Mutating a nanobody against an Aquisalinus DUF952 protein

The target is a DUF952 domain-containing protein from Aquisalinus.

Target sequence: MEPTIIYRLLTEEDWSAARADALVPRRAIDEADGYFHLSAENQLIETANLHFDGTDTLFALGFDAAALEADLKWEMAPKRGQEFPHFYGDALRVKHADRLLRLDRRPGGSFAVTGMDSL

Starting nanobody, numbered sequentially rather than by an antibody scheme: QVQLVESGGGLVQAGGSLKVSCAASGRTRSIFMTAWFRQAPGKEREFVSGILVIGETYYADSVKGRFTISRDNTKNTVSLQMDSLKPEDTAVYYCAAATKPSEDITSPEYYDYWGQGTQVTVSS

Predicted structure:
Amino acid sequence: MEPTIIYRLLTEEDWSAARADALVPRRAIDEADGYFHLSAENQLIETANLHFDGTDTLFALGFDAAALEADLKWEMAPKRGQEFPHFYGDALRVKHADRLLRLDRRPGGSFAVTGMDSL
Amino acid sequence: QVQLVESGGGLVQAGGSLKVSCAASGRTRSIFMTAWFRQAPGKEREFVSGILVIGETYYADSVKGRFTISRDNTKNTVSLQMDSLKPEDTAVYYCAAATKPSEDITSPEYYDYWGQGTQVTVSS
């Protein structure tokens, strides 16, 4: 059964831009692959740890998967051995997010969720 | 604006198993942490287990390896599977929910919403 909430990880800079523009900015990997990379609940922390080593604070915008359904595909990432949600729509809009999580790196080096705002 | 209703309590012999469930309704997307507490007669309410909004789980040392917390997002339920039950597990089990993070998830004061509890009795 697919999770009902899926997340987009954002650096502080990405979130600042998204808040100002009402649109989630594409990262280089999104442009290269042609879709927004998203994470299920159980994929979020590992993705943060693996791919955001250069920062100590992240944000995650949470979306109801149903709201993105028309452009959402769950596709295998062979290196991770799991399917990940990929959003093929032209724009990922902040107004469609249900929540914003704050993640901070613990002294042990792993991210943890340290805040949540309803949107 | 969150309502919690526990179910599944009962009488079971030592060594047996039981599953209690917590159904949430109302503004369930505001829930940051759901937890089970228990209270035996004459004792303070104590933390048993919790599950974070992103699925990370926590257990009191006294139940680790015997109890398993899980969540079904489609039914808005959080369940506690209790195996290898002992007479000292006898208590009223309460479901609790918090809408904000805290440094001390084991404190009852952290939780904003509570169910009415379900009795679990473990006999020898």

Every structure and outcome described here comes from a model's prediction, and none has been measured in an experiment.

What does R29M do? In the starting design, Arg29 of the binder's CDR1 loop rests against target Asp98 and forms a salt bridge with it.

Prediction: Computed binding drops sharply, and the starting design remains the incumbent. The variant cannot be placed reliably on the target. Methionine is long and flexible but uncharged, so it probably cannot replace arginine's polar interactions.

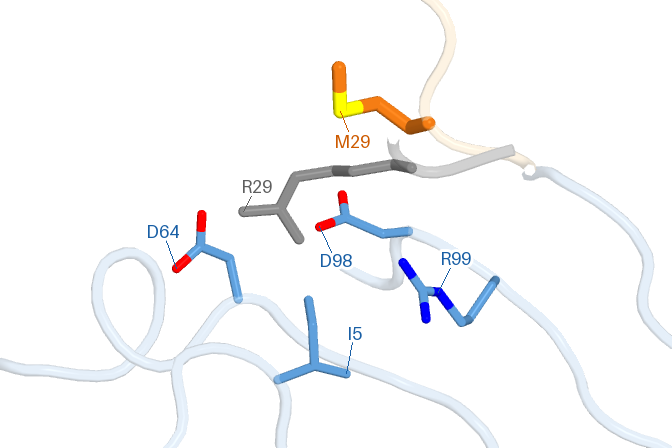
R29M overlaid on the earlier pose near target Ile5, Asp64, Asp98 and Arg99, with the old side chain gray, the new one orange and target residues blue. Only one of the repeated predictions is pictured each time, with dashes for its possible hydrogen bonds; the discussion ignores those that don't recur across predictions.

How about R29I, which replaces that same partner of target Asp98 with a branched hydrocarbon?

Prediction: This mutation is also predicted to impair binding severely and is discarded. No dependable pose emerges. Two hydrophobic replacements faring alike suggests that arginine's charged, hydrogen-bonding tip matters.

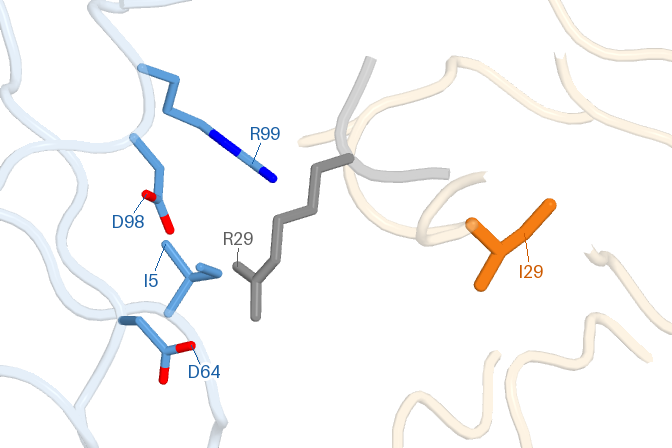
R29I overlaid on the earlier pose near target Ile5, Asp64, Asp98 and Arg99.

What happens with R29S, M33L and I54T together? Besides Arg29, these alter the binder's Met33, which has no lasting target contact, and Ile54 in CDR2, which nestles against target Ile45 and Val113.

Prediction: The modelled interaction gets much weaker, so the incumbent stays. The variant's placement is uncertain. Losing the salt bridge or putting a hydroxyl into a hydrophobic patch could each be responsible.

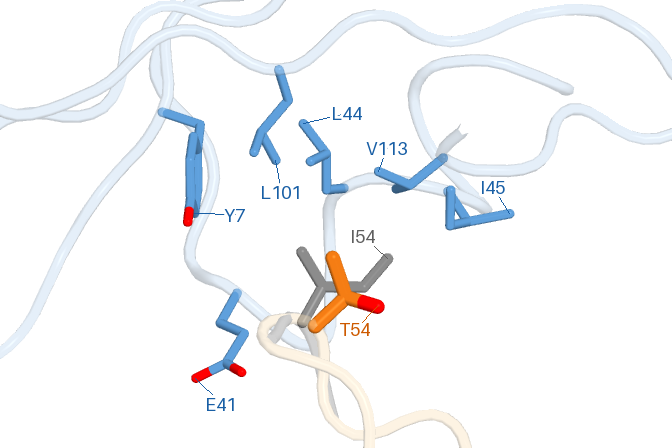
I54T among target Tyr7, Glu41, Leu44, Ile45, Leu101 and Val113.

What comes of S30D, L52S and G55A? The binder's Ser30 grazes target Met116 and Ser118. In CDR2, Leu52 brushes target Val113, while Gly55 has no regular partner.

Prediction: Computed binding goes up, and this variant becomes the incumbent. Asp30 hydrogen-bonds to target Ser118, Ala55 leans on target Glu41, and Ser52 makes no lasting contact. Binder Val53 also gains contact with target Arg99. A good hydrogen-bond acceptor and an added methyl group plausibly help, though no single mutation can take the credit.

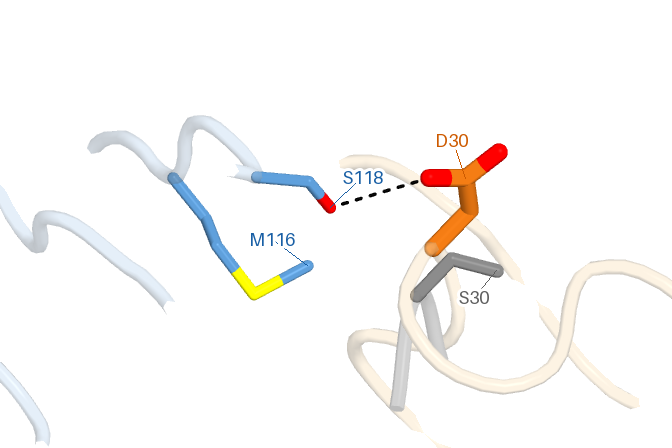
S30D beside target Met116 and Ser118.

Does T57I matter? The binder's Thr57 lies in CDR2 without consistently touching the target.

Prediction: Computed binding is essentially unchanged, and the mutation is not kept. Ile57 finds no partner either, which may explain the indifference.

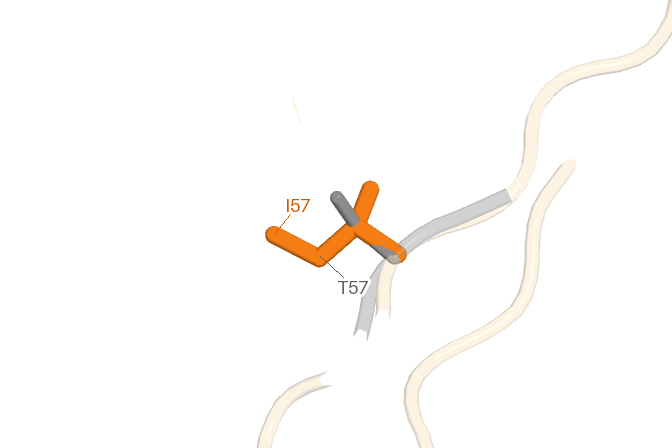
T57I, with no target residue near enough to draw.

What about R29S, V53I and A55G? In the incumbent, Arg29 makes a backbone hydrogen bond to target Ser118, Val53 sits against target Arg99 and Met116, and Ala55 meets target Glu41.

Prediction: The trio is predicted to impair binding greatly and is dropped. Ile53 keeps valine's partners, but Ser29 only skims target Met116 and Ser118, and Gly55 hardly reaches Glu41. The two shortened side chains are the likelier culprits.

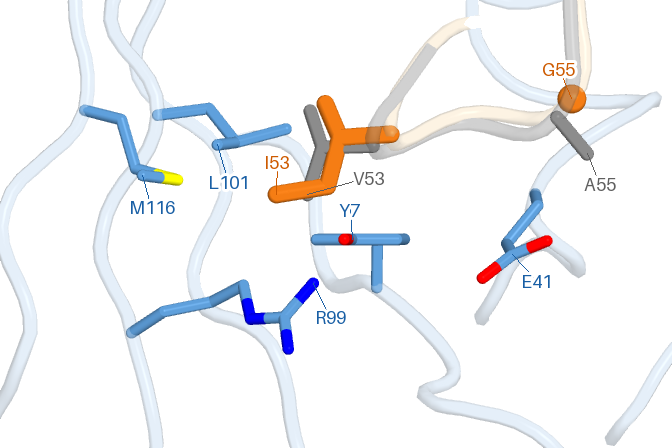
V53I and A55G with target Tyr7, Glu41, Arg99, Leu101 and Met116.

How does K100Q fare? Lys100, in the binder's CDR3, has no stable contact with the target.

Prediction: The modelled interaction gets stronger, giving a new incumbent. Gln100 hydrogen-bonds to the backbone of target Met116. Binder Val53 adds a backbone hydrogen bond to target Tyr7, and binder Pro101 now touches target Val113. A neutral amide seems well matched to the backbone of this target strand.

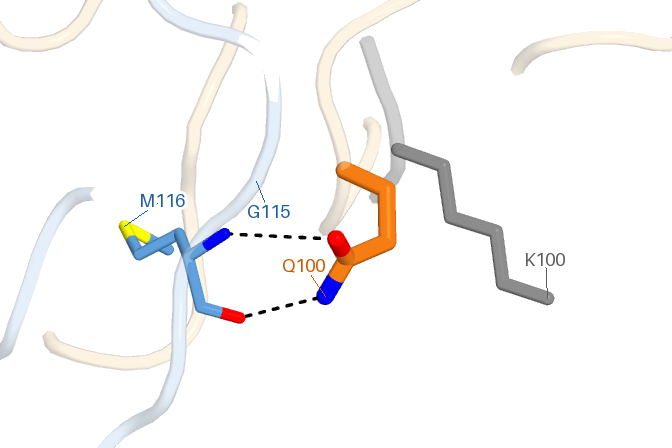
K100Q beside target Gly115 and Met116.

What if M33S and T57I are combined? Neither binder residue, Met33 in CDR1 or Thr57 in CDR2, holds a target contact.

Prediction: The pair is predicted to improve binding, and both mutations carry forward. Neither new side chain engages the target, although binder Val53 shifts from target Arg99 to Ile5. Since T57I alone made little difference earlier, M33S may matter more, but the contacts offer no clear explanation.

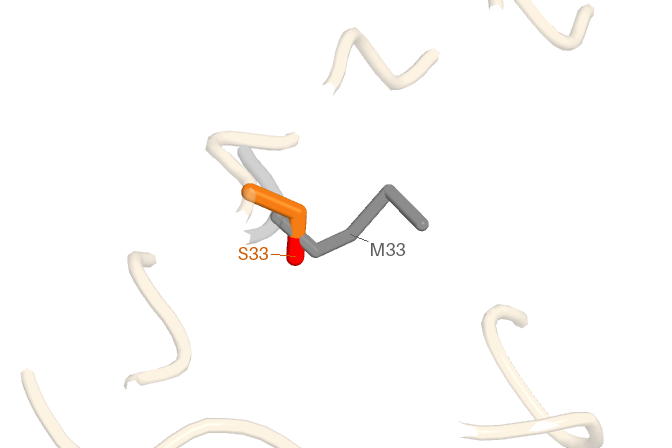
M33S, with no target residue close enough to show.

What do D30Y and I54V do? Binder Asp30 hydrogen-bonds to target Ser118, while Ile54 fits against target Tyr7, Ile45 and Val113.

Prediction: Computed binding goes down, and the incumbent holds. Tyr30 lies against Ser118 without the hydrogen bond, and the shorter Val54 keeps Tyr7 and Val113 but loses Ile45. Either loss could account for the decline.

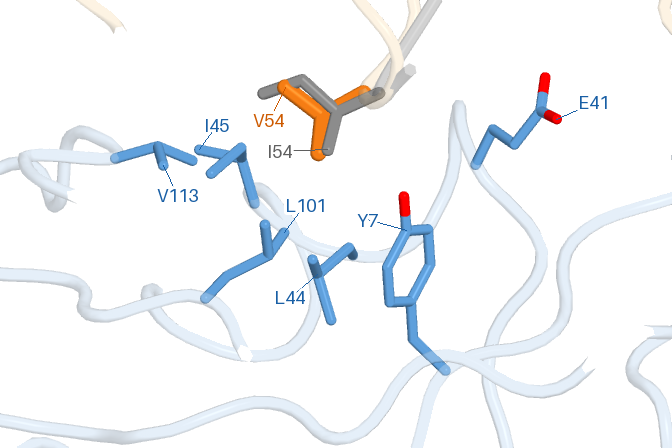
I54V among target Tyr7, Glu41, Leu44, Ile45, Leu101 and Val113.

What is the effect of E109D? The binder's Glu109 is a CDR3 residue with no regular target partner.

Prediction: The modelled interaction stays about level, so the incumbent is retained. Asp109 is equally unengaged. A salt bridge appears between binder Glu103 and target Arg106, without evident benefit.

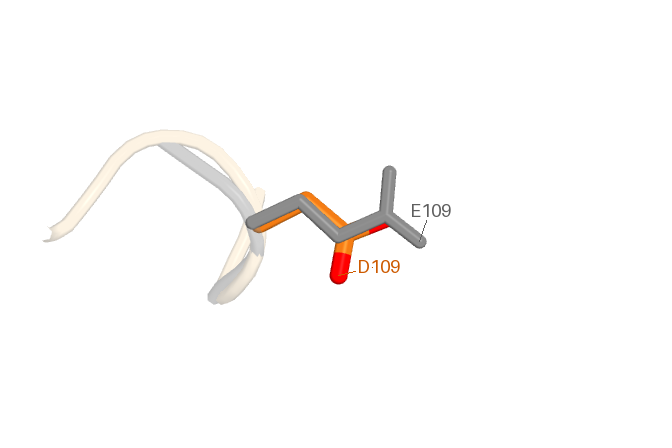
E109D, with no target residue within drawing range.

How does Q100F play out? It replaces the binder glutamine that hydrogen-bonds to the backbone of target Met116.

Prediction: Computed binding falls steeply, and Gln100 stays. Phe100 makes no lasting contact, and its ring cannot supply the hydrogen bond. This position appears to need a specific polar group more than bulk.

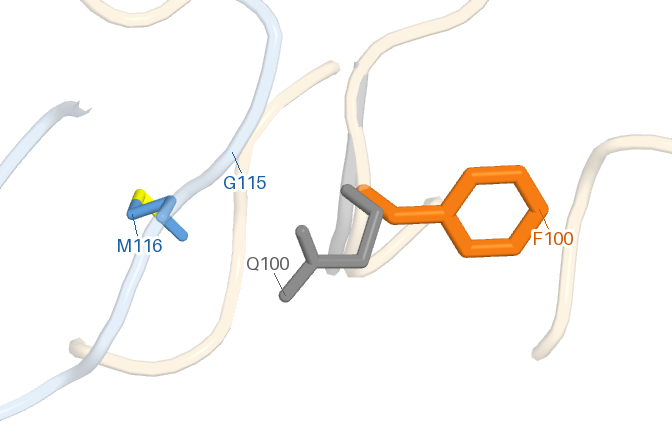
Q100F beside target Gly115 and Met116.

What follows from F32M, I54N and P101L? These binder residues, one from each CDR, converge on target Val113. Phe32 also touches target Met116, Ile54 target Tyr7 and Ile45, and Pro101 target Thr114 and Gly115.

Prediction: The modelled interaction becomes far weaker, and the variant is set aside. It has no trustworthy pose. Removing an aromatic ring, adding a polar amide and giving up proline's rigidity may together disrupt the hydrophobic cluster.

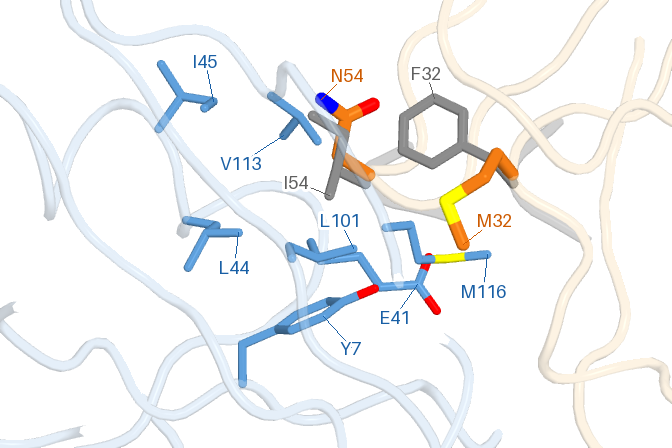
I54N and F32M overlaid on the earlier pose with target Tyr7, Glu41, Leu44, Ile45, Leu101, Val113 and Met116.

Where do D30S, A55G and Q100E lead? Binder Asp30 and Gln100 hydrogen-bond to target Ser118 and the Met116 backbone, respectively, while Ala55 rests on target Glu41 and Asn42.

Prediction: A large fall in computed binding leaves the incumbent in place. Ser30 merely brushes target Met116, and Gly55 and Glu100 hold no contacts. Binder Arg29 also loses target Ser118 and Leu119, and Val53 loses target Ile5. Charged glutamate cannot donate a hydrogen bond as glutamine can, which may be one part of this broad loosening.

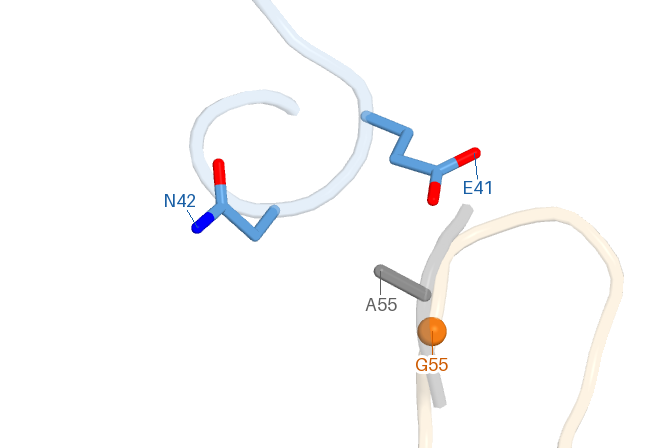
A55G beside target Glu41 and Asn42.

What does R29F change? The incumbent's Arg29 now lies along target Ser118 and hydrogen-bonds to the backbone of Leu119, the target's C-terminal residue.

Prediction: The mutation is predicted to impair binding and is not adopted. Phe29 settles against target Asp98 instead, and binder Val53 moves from target Ile5 back to Arg99. A nonpolar ring beside a carboxylate is probably poor compensation for the lost hydrogen bond.

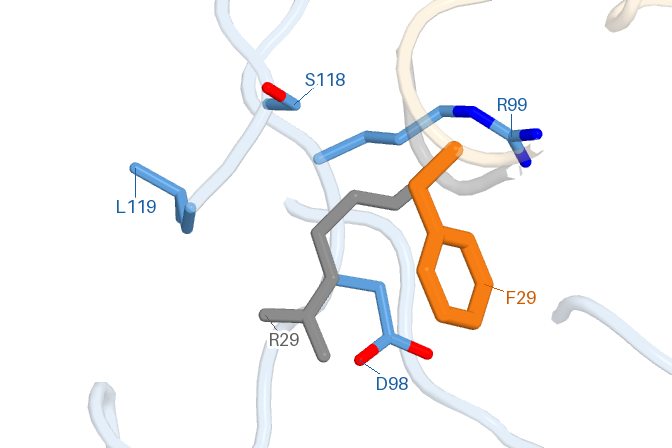
R29F with target Asp98, Arg99, Ser118 and Leu119.

How do R29M and I54W behave together? Binder Arg29 engages target Ser118 and Leu119, and Ile54 occupies the patch formed by target Tyr7, Ile45 and Val113.

Prediction: The modelled interaction weakens drastically, and the incumbent stands. No convincing placement is found. R29M was already damaging alone, so although tryptophan may be too large for the patch, its own effect is unresolved.

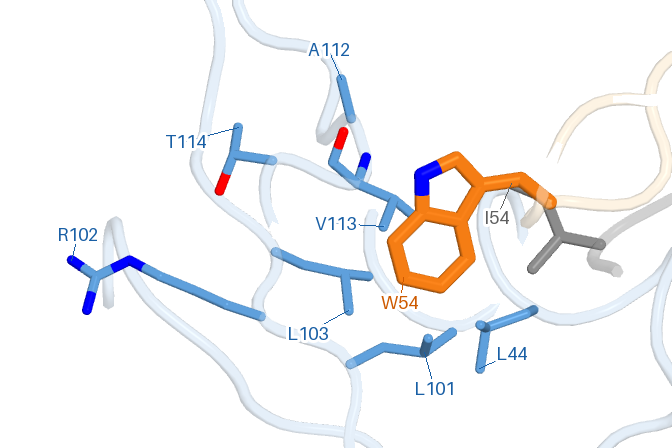
I54W overlaid on the earlier pose with target Leu44, Leu101, Arg102, Leu103, Ala112, Val113 and Thr114.

The best design overall carries S30D, M33S, L52S, G55A, T57I and K100Q. It is predicted to bind far better than the start, and its interface is modelled with confidence.

Final sequence: QVQLVESGGGLVQAGGSLKVSCAASGRTRDIFSTAWFRQAPGKEREFVSGISVIAEIYYADSVKGRFTISRDNTKNTVSLQMDSLKPEDTAVYYCAAATQPSEDITSPEYYDYWGQGTQVTVSS

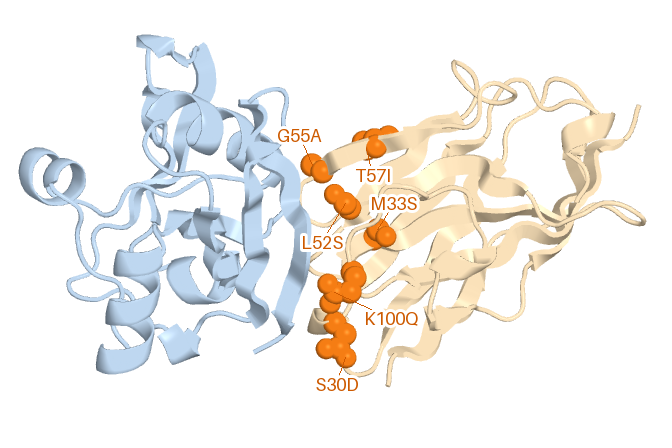
The final complex, with the target pale blue, the binder pale orange and side chains that differ from the start as orange spheres.

The predictions favor a binder that covers the target's hydrophobic surface around Val113, Met116 and Ile45 with Phe32, Ile54 and Pro101, while Val53 meets target Ile5 and Tyr7. Isoleucine looks suited to position 54, although its smaller, larger and polar replacements all came with other mutations. At target Glu41, the favored design offers the small methyl group of Ala55, a salt bridge from framework Arg71 and a hydrogen bond from Asn73.

Along the target's C-terminal stretch, the predictions favor hydrogen bonds: binder Arg27 and Asp30 to target Ser118, Arg29 to the backbone of target Leu119, and Gln100 to that of target Met116. They argue most clearly against hydrophobic replacements for Arg29 and Gln100, and more tentatively against giving up Asp30, trimming Ala55 to glycine or disturbing the hydrophobic cluster.